# Binder substitutions against a Bacteroidales ASCH domain-containing protein

The target is an ASCH domain-containing protein from Bacteroidales.

Target sequence: MKTYVITLSQFFPVGHSQSGNETNFKYEFLLGQRCPDCEVEQDLSGEEISRCNSCIRACLRPKLYTIRANYPMWEKRIKEVQAGLAVLSVRQWTGKPYRSPQIEVARLKSENGIGIQKLAFCGALSRFKIEKGINPLTEELANNDGLSPENWIEWFNGYDLNQPMAIIHFTKFRY

Starting minibinder: QDYSEYYFAQQEKDDDPEKRAFHRKMKSLLEQMRELEKQGKTEEAEKVEAEFERVYNEYQRRYEH

Predicted complex (target, then binder):
């Protein structure tokens, strides 16, 4: 069985206004799966998430997906995961990248509701379209990616916005 | 144990040729850095480390969101 790795950034990249600060993506990802402090399974239907005081105090937003370049490659990989032919390993570095071990945050399979949607920016972040989906506001797109709208816009501002991106869903949520 | 060797070998299996190119460059720079440190050439090793970090930051922006 094949394993495909998704590494969640621990820190904002150099050149971002938040450079050196934690993204909190591991915690936000786990909020989208199951709160690690209260062990309550999260409901992703869009209703208010039941949260313990730790989740509320952290002011974290669930990370329901990640957005990656190279849509054709990810479509092929995610179809293999959905068919039970591969596993998605969500990881994070424990120290300096490539000079420390990774931890596996989760192993995701077809029963987790793994999916993919095509995200086209058509040359500008504000012009995005989700193929075969309901287009959200930018704020919603960014928040479900685990970022404030401002931090999200800044992160993607350097990308090639003429190439389609993959929304890789960690859960059953879909636009 | 050599965490870098494992991870770079894993990345050679990736279908994305541009992603593989980033990893080959990072691997080369890490090997240069380690050799310079072994020789006691600390300033030269620091310059190579700076280039490694620059390449990694570009990779992070494109692939590790």
């Amino acid at each position: 069985m094949k394993t495909y790795v998704i590494t969640l950034s621990q820190f904002f990249p150099v050149g971002h206004s938040q450079s050196g600060n934690e993204t909190n993506f591991k915690y936000e990802f786990l909020l989208g799966q199951r709160c690690p402090d209260c062990e309550v399974e999260q409901d992703l239907s869009g209703e208010e998430i039941s949260r313990c005081n730790s989740c509320i105090r952290a002011c974290l937003r669930p990370k329901l997906y990640t957005i990656r370049a190279n849509y054709p490659m990810w479509e092929k990989r995610i179809k293999e995961v959905q068919a039970g032919l591969a596993v998605l390993s969500v990881r994070q570095w424990t120290g300096k990248p490539y000079r420390s071990p990774q931890i596996e945050v989760a192993r995701l399979k077809s029963e987790n509701g793994i999916g993919i949607q095509k995200l086209a920016f058509c040359g500008a972040l504000s012009r995005f379209k989700i193929e075969k989906g309901i287009n959200p506001l930018t704020e919603e797109l960014a928040n479900n990616d685990g970022l404030s709208p401002e931090n999200w816009i800044e992160w993607f501002n350097g990308y090639d916005l003429n190439q389609p991106m993959a929304i890789i869903h960690f859960t059953k949520f879909r636009y | 144990q050599d965490y870098s060797e494992y991870y770079f070998a894993q990345q050679e299996k990736d279908d994305d040729p541009e992603k593989r190119a980033f990893h080959r460059k990072m691997k080369s720079l890490l090997e240069q850095m380690r050799e310079l440190e072994k020789q006691g050439k600390t300033e030269e090793a620091e310059k190579v480390e700076a280039e490694f970090e620059r390449v990694y930051n570009e990779y992070q922006r494109r692939y590790e969101h």

Nothing here was measured in a lab: every structure and every effect on binding is a model's prediction.

1. Relative to the starting design, Y3L with D14E is predicted to leave complex formation essentially unaffected. In the binder's first helix, leucine rests against the target's S100 and P101 as tyrosine did, suggesting that this contact needs no ring. In the following loop, the longer glutamate gives up D14's salt bridge to target R77 and only grazes M73. Neither substitution is kept.

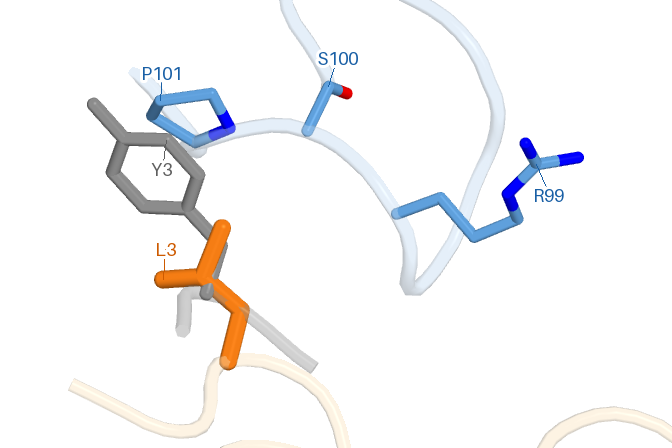
Y3L beside target R99, S100 and P101, with the old side chain gray, the new one orange and target residues blue. Throughout, dashed lines are the polar contacts of just the one model drawn; some don't hold up in repeat predictions, and the text doesn't count them.

2. For the E64K variant, predicted affinity falls sharply. In the binder's tail, E64 lies against target T7 and hydrogen-bonds through its backbone to S9. With lysine, the model cannot place the binder reliably. The charge reversal may upset this pairing, though the contacts do not show how. E64 stays.

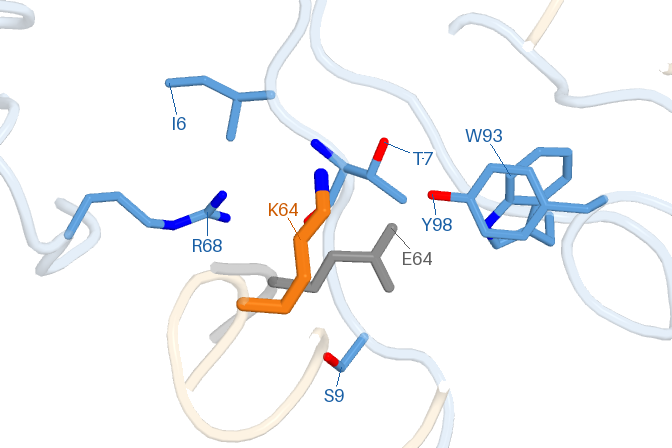
E64K laid onto the earlier design's pose, with target T7, S9, R68 and W93.

3. R61Y is predicted to leave binding about the same. Near the end of the binder's third helix, a backbone hydrogen bond to target Y159 gives way to packing against that residue, while binder H65 stops packing against target D145. The trade appears even, and the starting design remains the best so far.

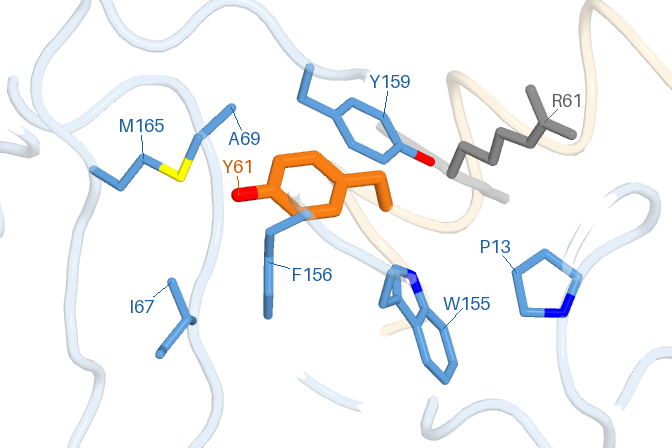
R61Y among target P13, W155, F156 and Y159.

4. The R62E variant is predicted to bind more strongly than the starting design. This third-helix position only brushes target A69 and Y159, and glutamate adds a faint contact with R68. Removing a positive charge near that arginine may help, although no salt bridge forms. Far away, binder S4 gains a backbone hydrogen bond with target Y98. R62E is carried forward.

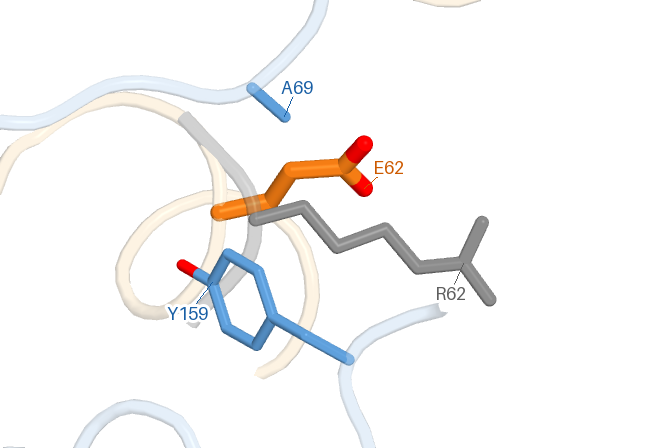
R62E next to target A69 and Y159.

5. The binder bearing H65N is expected to stick less well than the best design so far. Its terminal histidine nestles among target I67, R68, D145, W155 and F156, hydrogen-bonding to D145 and W155. In this variant, asparagine sits outside that pocket and just reaches target T7, and binder D14 loses its bridge to target R77. The whole pose seems to shift, and the substitution is dropped.

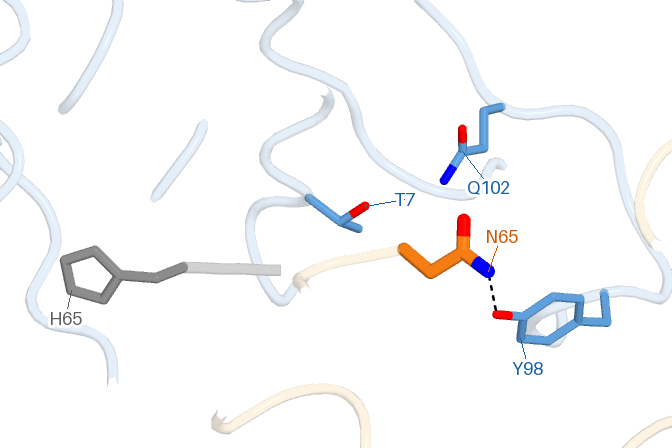
H65N with the old binder laid onto the new pose, near target T7, Y98 and Q102.

6. The predicted outcome of Q60M is a loss of binding. From the binder's third helix, Q60 hydrogen-bonds to target S9 and the backbone of F11, and leans on P13. Methionine has no amide to replace those bonds and merely skims target T7 and R68. The binder's H65 hydrogen bonds and D14 salt bridge also disappear, suggesting that Q60 helps position the whole binder. It stays.

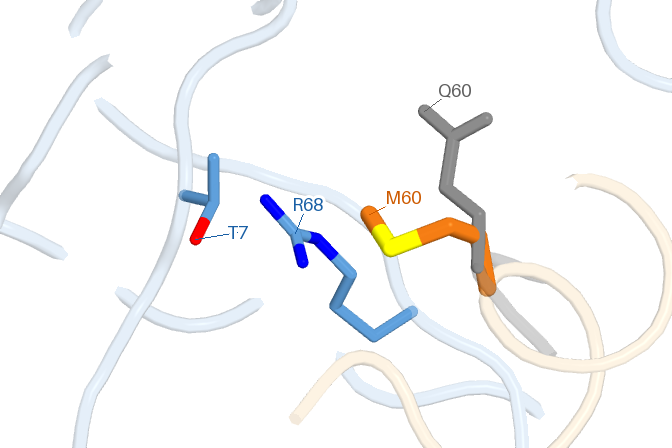
Q60M with the old binder laid onto the new pose, near target T7 and R68.

7. In the model, D15A disfavors complex formation. In the best design so far, this aspartate in the binder's first loop forms a salt bridge with target R77. Alanine is short and uncharged and makes no lasting contact, so the missing charge pair is the likely cost. D15 is retained.

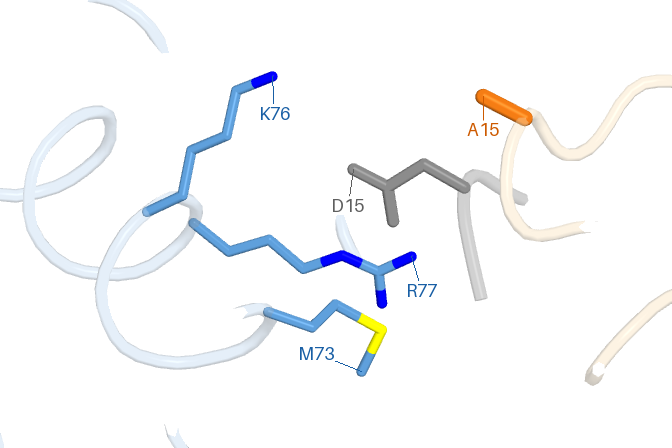
D15A facing target M73, K76 and R77.

8. For the N57S variant, predicted affinity rises substantially. Both residues touch target V14 from the binder's third helix, so the local contact explains little. Further along, binder E62 gains a backbone hydrogen bond with target A69 and packs against Y159, and binder H65 reaches target L147, though binder F52 eases away from target Y98. The smaller serine may let the helix seat better. N57S is carried forward.

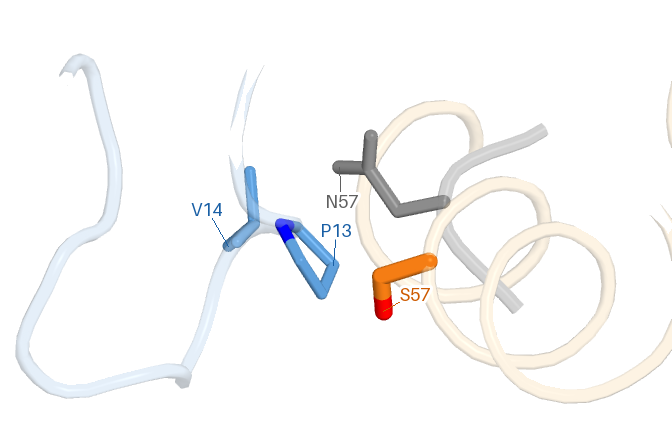
N57S beside target P13 and V14.

9. F52R is predicted to weaken binding greatly. The binder's third-helix phenylalanine lightly touches target Y98 and R99. Arginine finds a hydrogen bond to the backbone of target P97, but presses its positive charge against R99, which also ends up near binder R34. Binder E53 switches its salt bridge from target R99 to K96, and binder S4 loses its bond to target Y98. Repulsion probably outweighs the new contacts, and F52 stays.

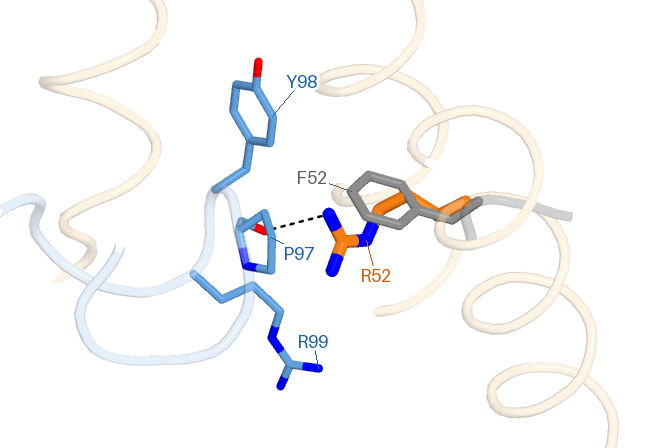
F52R against target P97, Y98 and R99.

10. The variant combining H23N and H65N is predicted to bind more strongly than the best design so far. In the binder's second helix, N23 keeps the hydrogen bond to target Y98 without histidine's packing. N65 now occupies the terminal pocket, hydrogen-bonding to target K63, T66, D145, R68 and the backbone of I67 while resting on W155 and F156. H65N alone lowered predicted binding before N57S was present, so its effect seems to depend on context, and neither substitution can take sole credit. Both are carried forward.

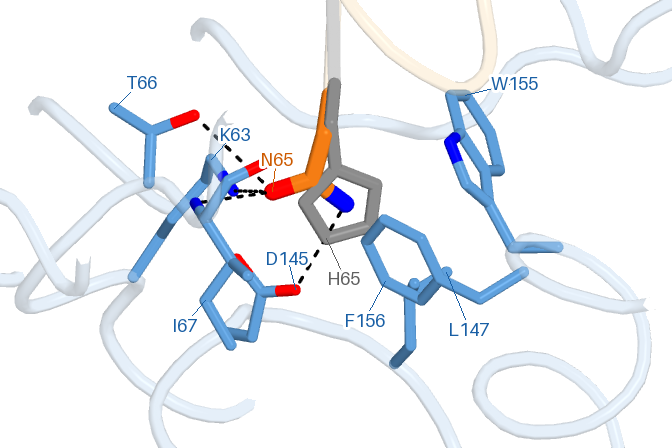
H65N among target K63, T66, I67, D145, W155 and F156.

11. The binder bearing E43A is expected to stick about as well as the best design so far. Neither side chain at this third-helix position makes sustained contact with the target, which probably explains the indifference. The substitution is not kept.

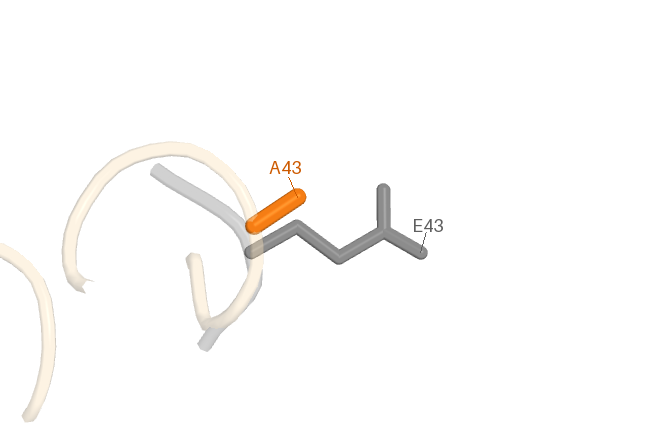
E43A, with no target residue close enough to draw.

12. The predicted outcome of D14M with E62Y is a loss of binding. Methionine cannot form a salt bridge with target R77, and binder D15 loses its bridge too. Binder Y62 preserves the backbone bond to target A69 and adds one to the backbone of Y159, while binder R61 loses a bond to target W155. Uncoupling the acidic loop from R77 is a plausible cause, but the two substitutions cannot be separated. Both are dropped.

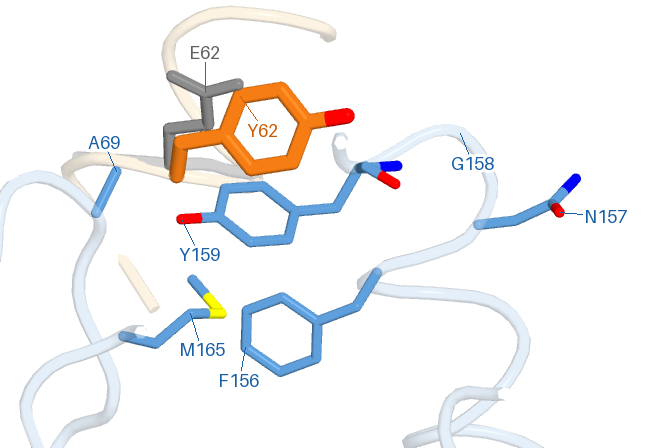
E62Y beside target A69, F156 and Y159.

13. Relative to the best design so far, E53D leaves modelled complex formation about the same. The shorter acid in the binder's third helix gives up the salt bridge to target R99, only brushing it and V14. That bridge seems dispensable, perhaps because binder E49 also pairs with R99. E53 stays.

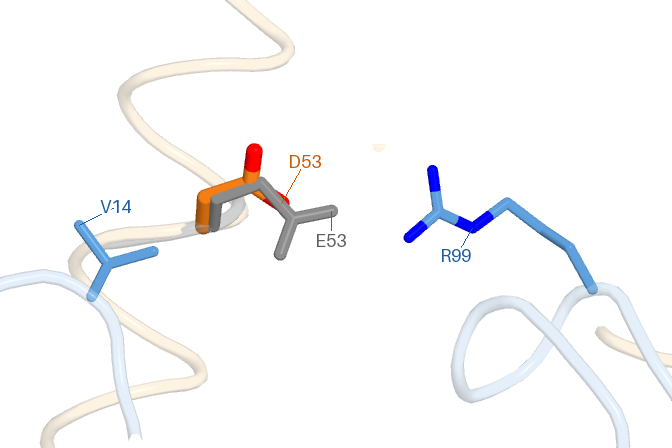
E53D near target V14 and R99.

14. For the Y7V variant, predicted affinity falls. From the binder's first helix, Y7 spans target W93, Y98, P101 and Q102 and hydrogen-bonds to the backbone of Q102. Valine reaches only W93 and Y98, and binder Y3 and S4 lose contacts with target R99 and Y98, respectively. The large ring and its hydroxyl appear to secure this helix, so Y7 is retained.

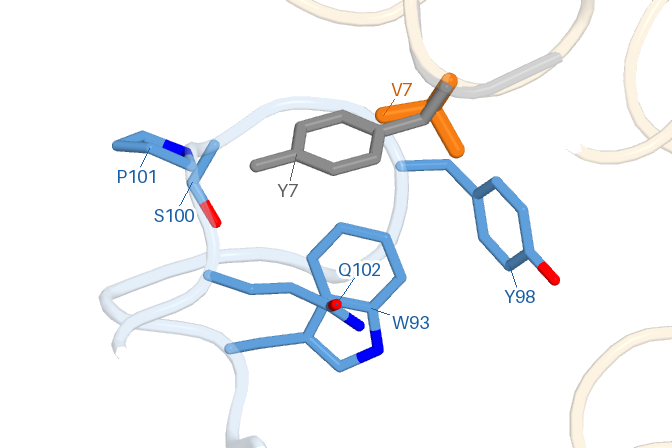
Y7V among target W93, Y98, P101 and Q102.

15. E31D is predicted to make no real difference to binding. This position in the binder's second helix stays clear of the target with either acid. Binder R61 loses a hydrogen bond to the backbone of target W155, at no apparent cost. The substitution is set aside.

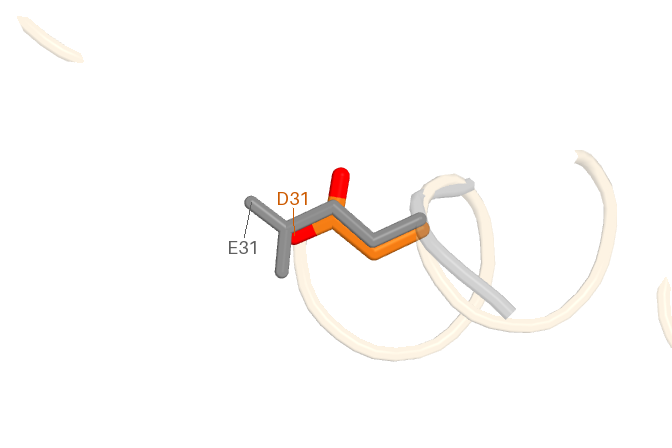
E31D, with no target residue in drawing range.

16. The N65R variant is predicted to bind about as strongly as the best design so far. Arginine keeps the backbone bonds to target T66 and R68 and the contact with W155 and F156, and replaces asparagine's side-chain hydrogen bonds with a salt bridge to D145. Meanwhile, binder E62 loses its hold on target A69 and Y159, and binder D16 its bond to target N70. Gains and losses seem to cancel, and N65 stays.

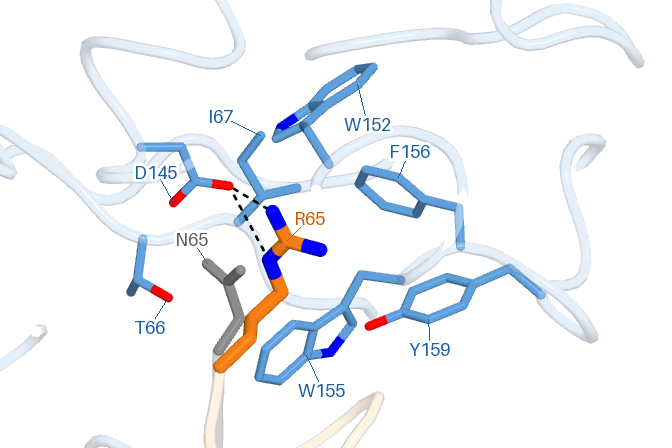
N65R among target T66, I67, D145, W155 and F156.

17. The binder bearing S57A and Y63I is expected to stick far less well than the best design so far. In the third helix, A57 keeps contact with target V14 but loses P13, while I63 preserves the backbone bond to target R68. The binder's first helix also loosens from target Y98, R99 and P101. The modest local changes do not explain so large a drop, and neither substitution can be singled out. Both are dropped.

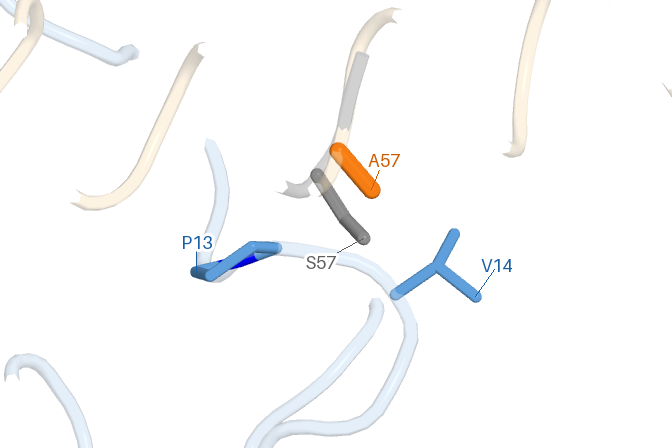
S57A beside target P13 and V14.

18. The predicted outcome of R61M is no real change in binding. The binder's arginine touches target P13 and hydrogen-bonds to the backbones of E154 and W155. Methionine keeps only the bond from its own backbone to W155, but spreads across W155, F156, G158 and Y159. As with tyrosine, packing seems able to replace polar contacts here. R61 stays.

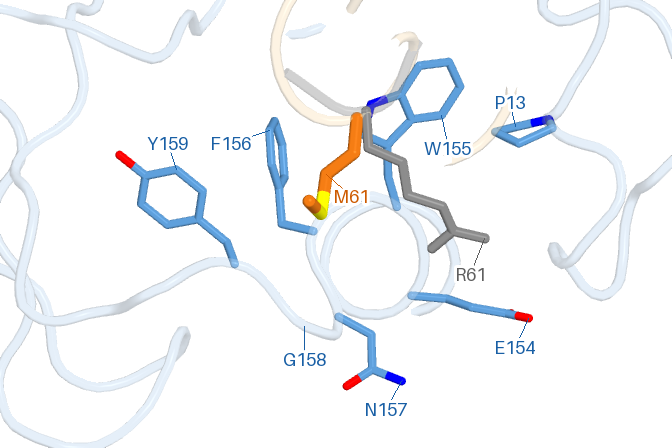
R61M beside target P13, E154, W155, F156 and Y159.

19. Y3W is predicted to leave complex formation much as it is. Tryptophan covers the same target residues as the binder's tyrosine, R99, S100 and P101, so the larger ring appears to add nothing. It is not kept.

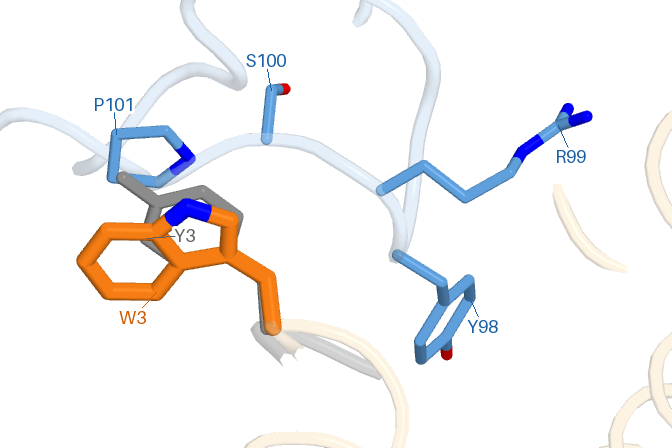
Y3W against target R99, S100 and P101.

The best design overall comes from variant 10 and carries H23N, N57S, R62E and H65N. It is predicted to bind far better than the starting design, with a confidently modelled interface.

Final minibinder: QDYSEYYFAQQEKDDDPEKRAFNRKMKSLLEQMRELEKQGKTEEAEKVEAEFERVYSEYQREYEN

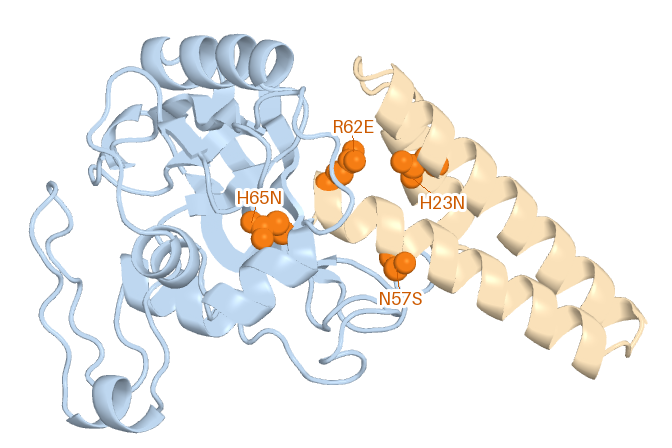
The final complex, with the target pale blue, the binder pale orange and the substituted side chains as orange spheres.

The predictions favor a binder that holds three parts of this target. The first is the stretch from target S9 to V14 and the nearby pocket around D145, W155 and F156, met by the binder's third helix and tail. Here they favor a hydrogen-bonding glutamine at 60, a small serine at 57, and glutamate at 62 and 64, where the backbone pairs with target A69 and S9. In the final setting, asparagine or arginine at 65 can bond to target D145.

The second is the target loop around Y98 and R99. It favors a large aromatic at binder position 7, with a hydrogen-bonding residue at 23 and acids near R99 in support. The third is target R77, which favors an acidic binder loop, especially D15.

Binder positions 3 and 61 tolerate varied bulky side chains, and 31 and 43 lie outside the interface. The predictions argue against arginine at 52, lysine at 64, methionine at 60, a small residue at 7, neutralizing the acidic loop, and combining S57A with Y63I.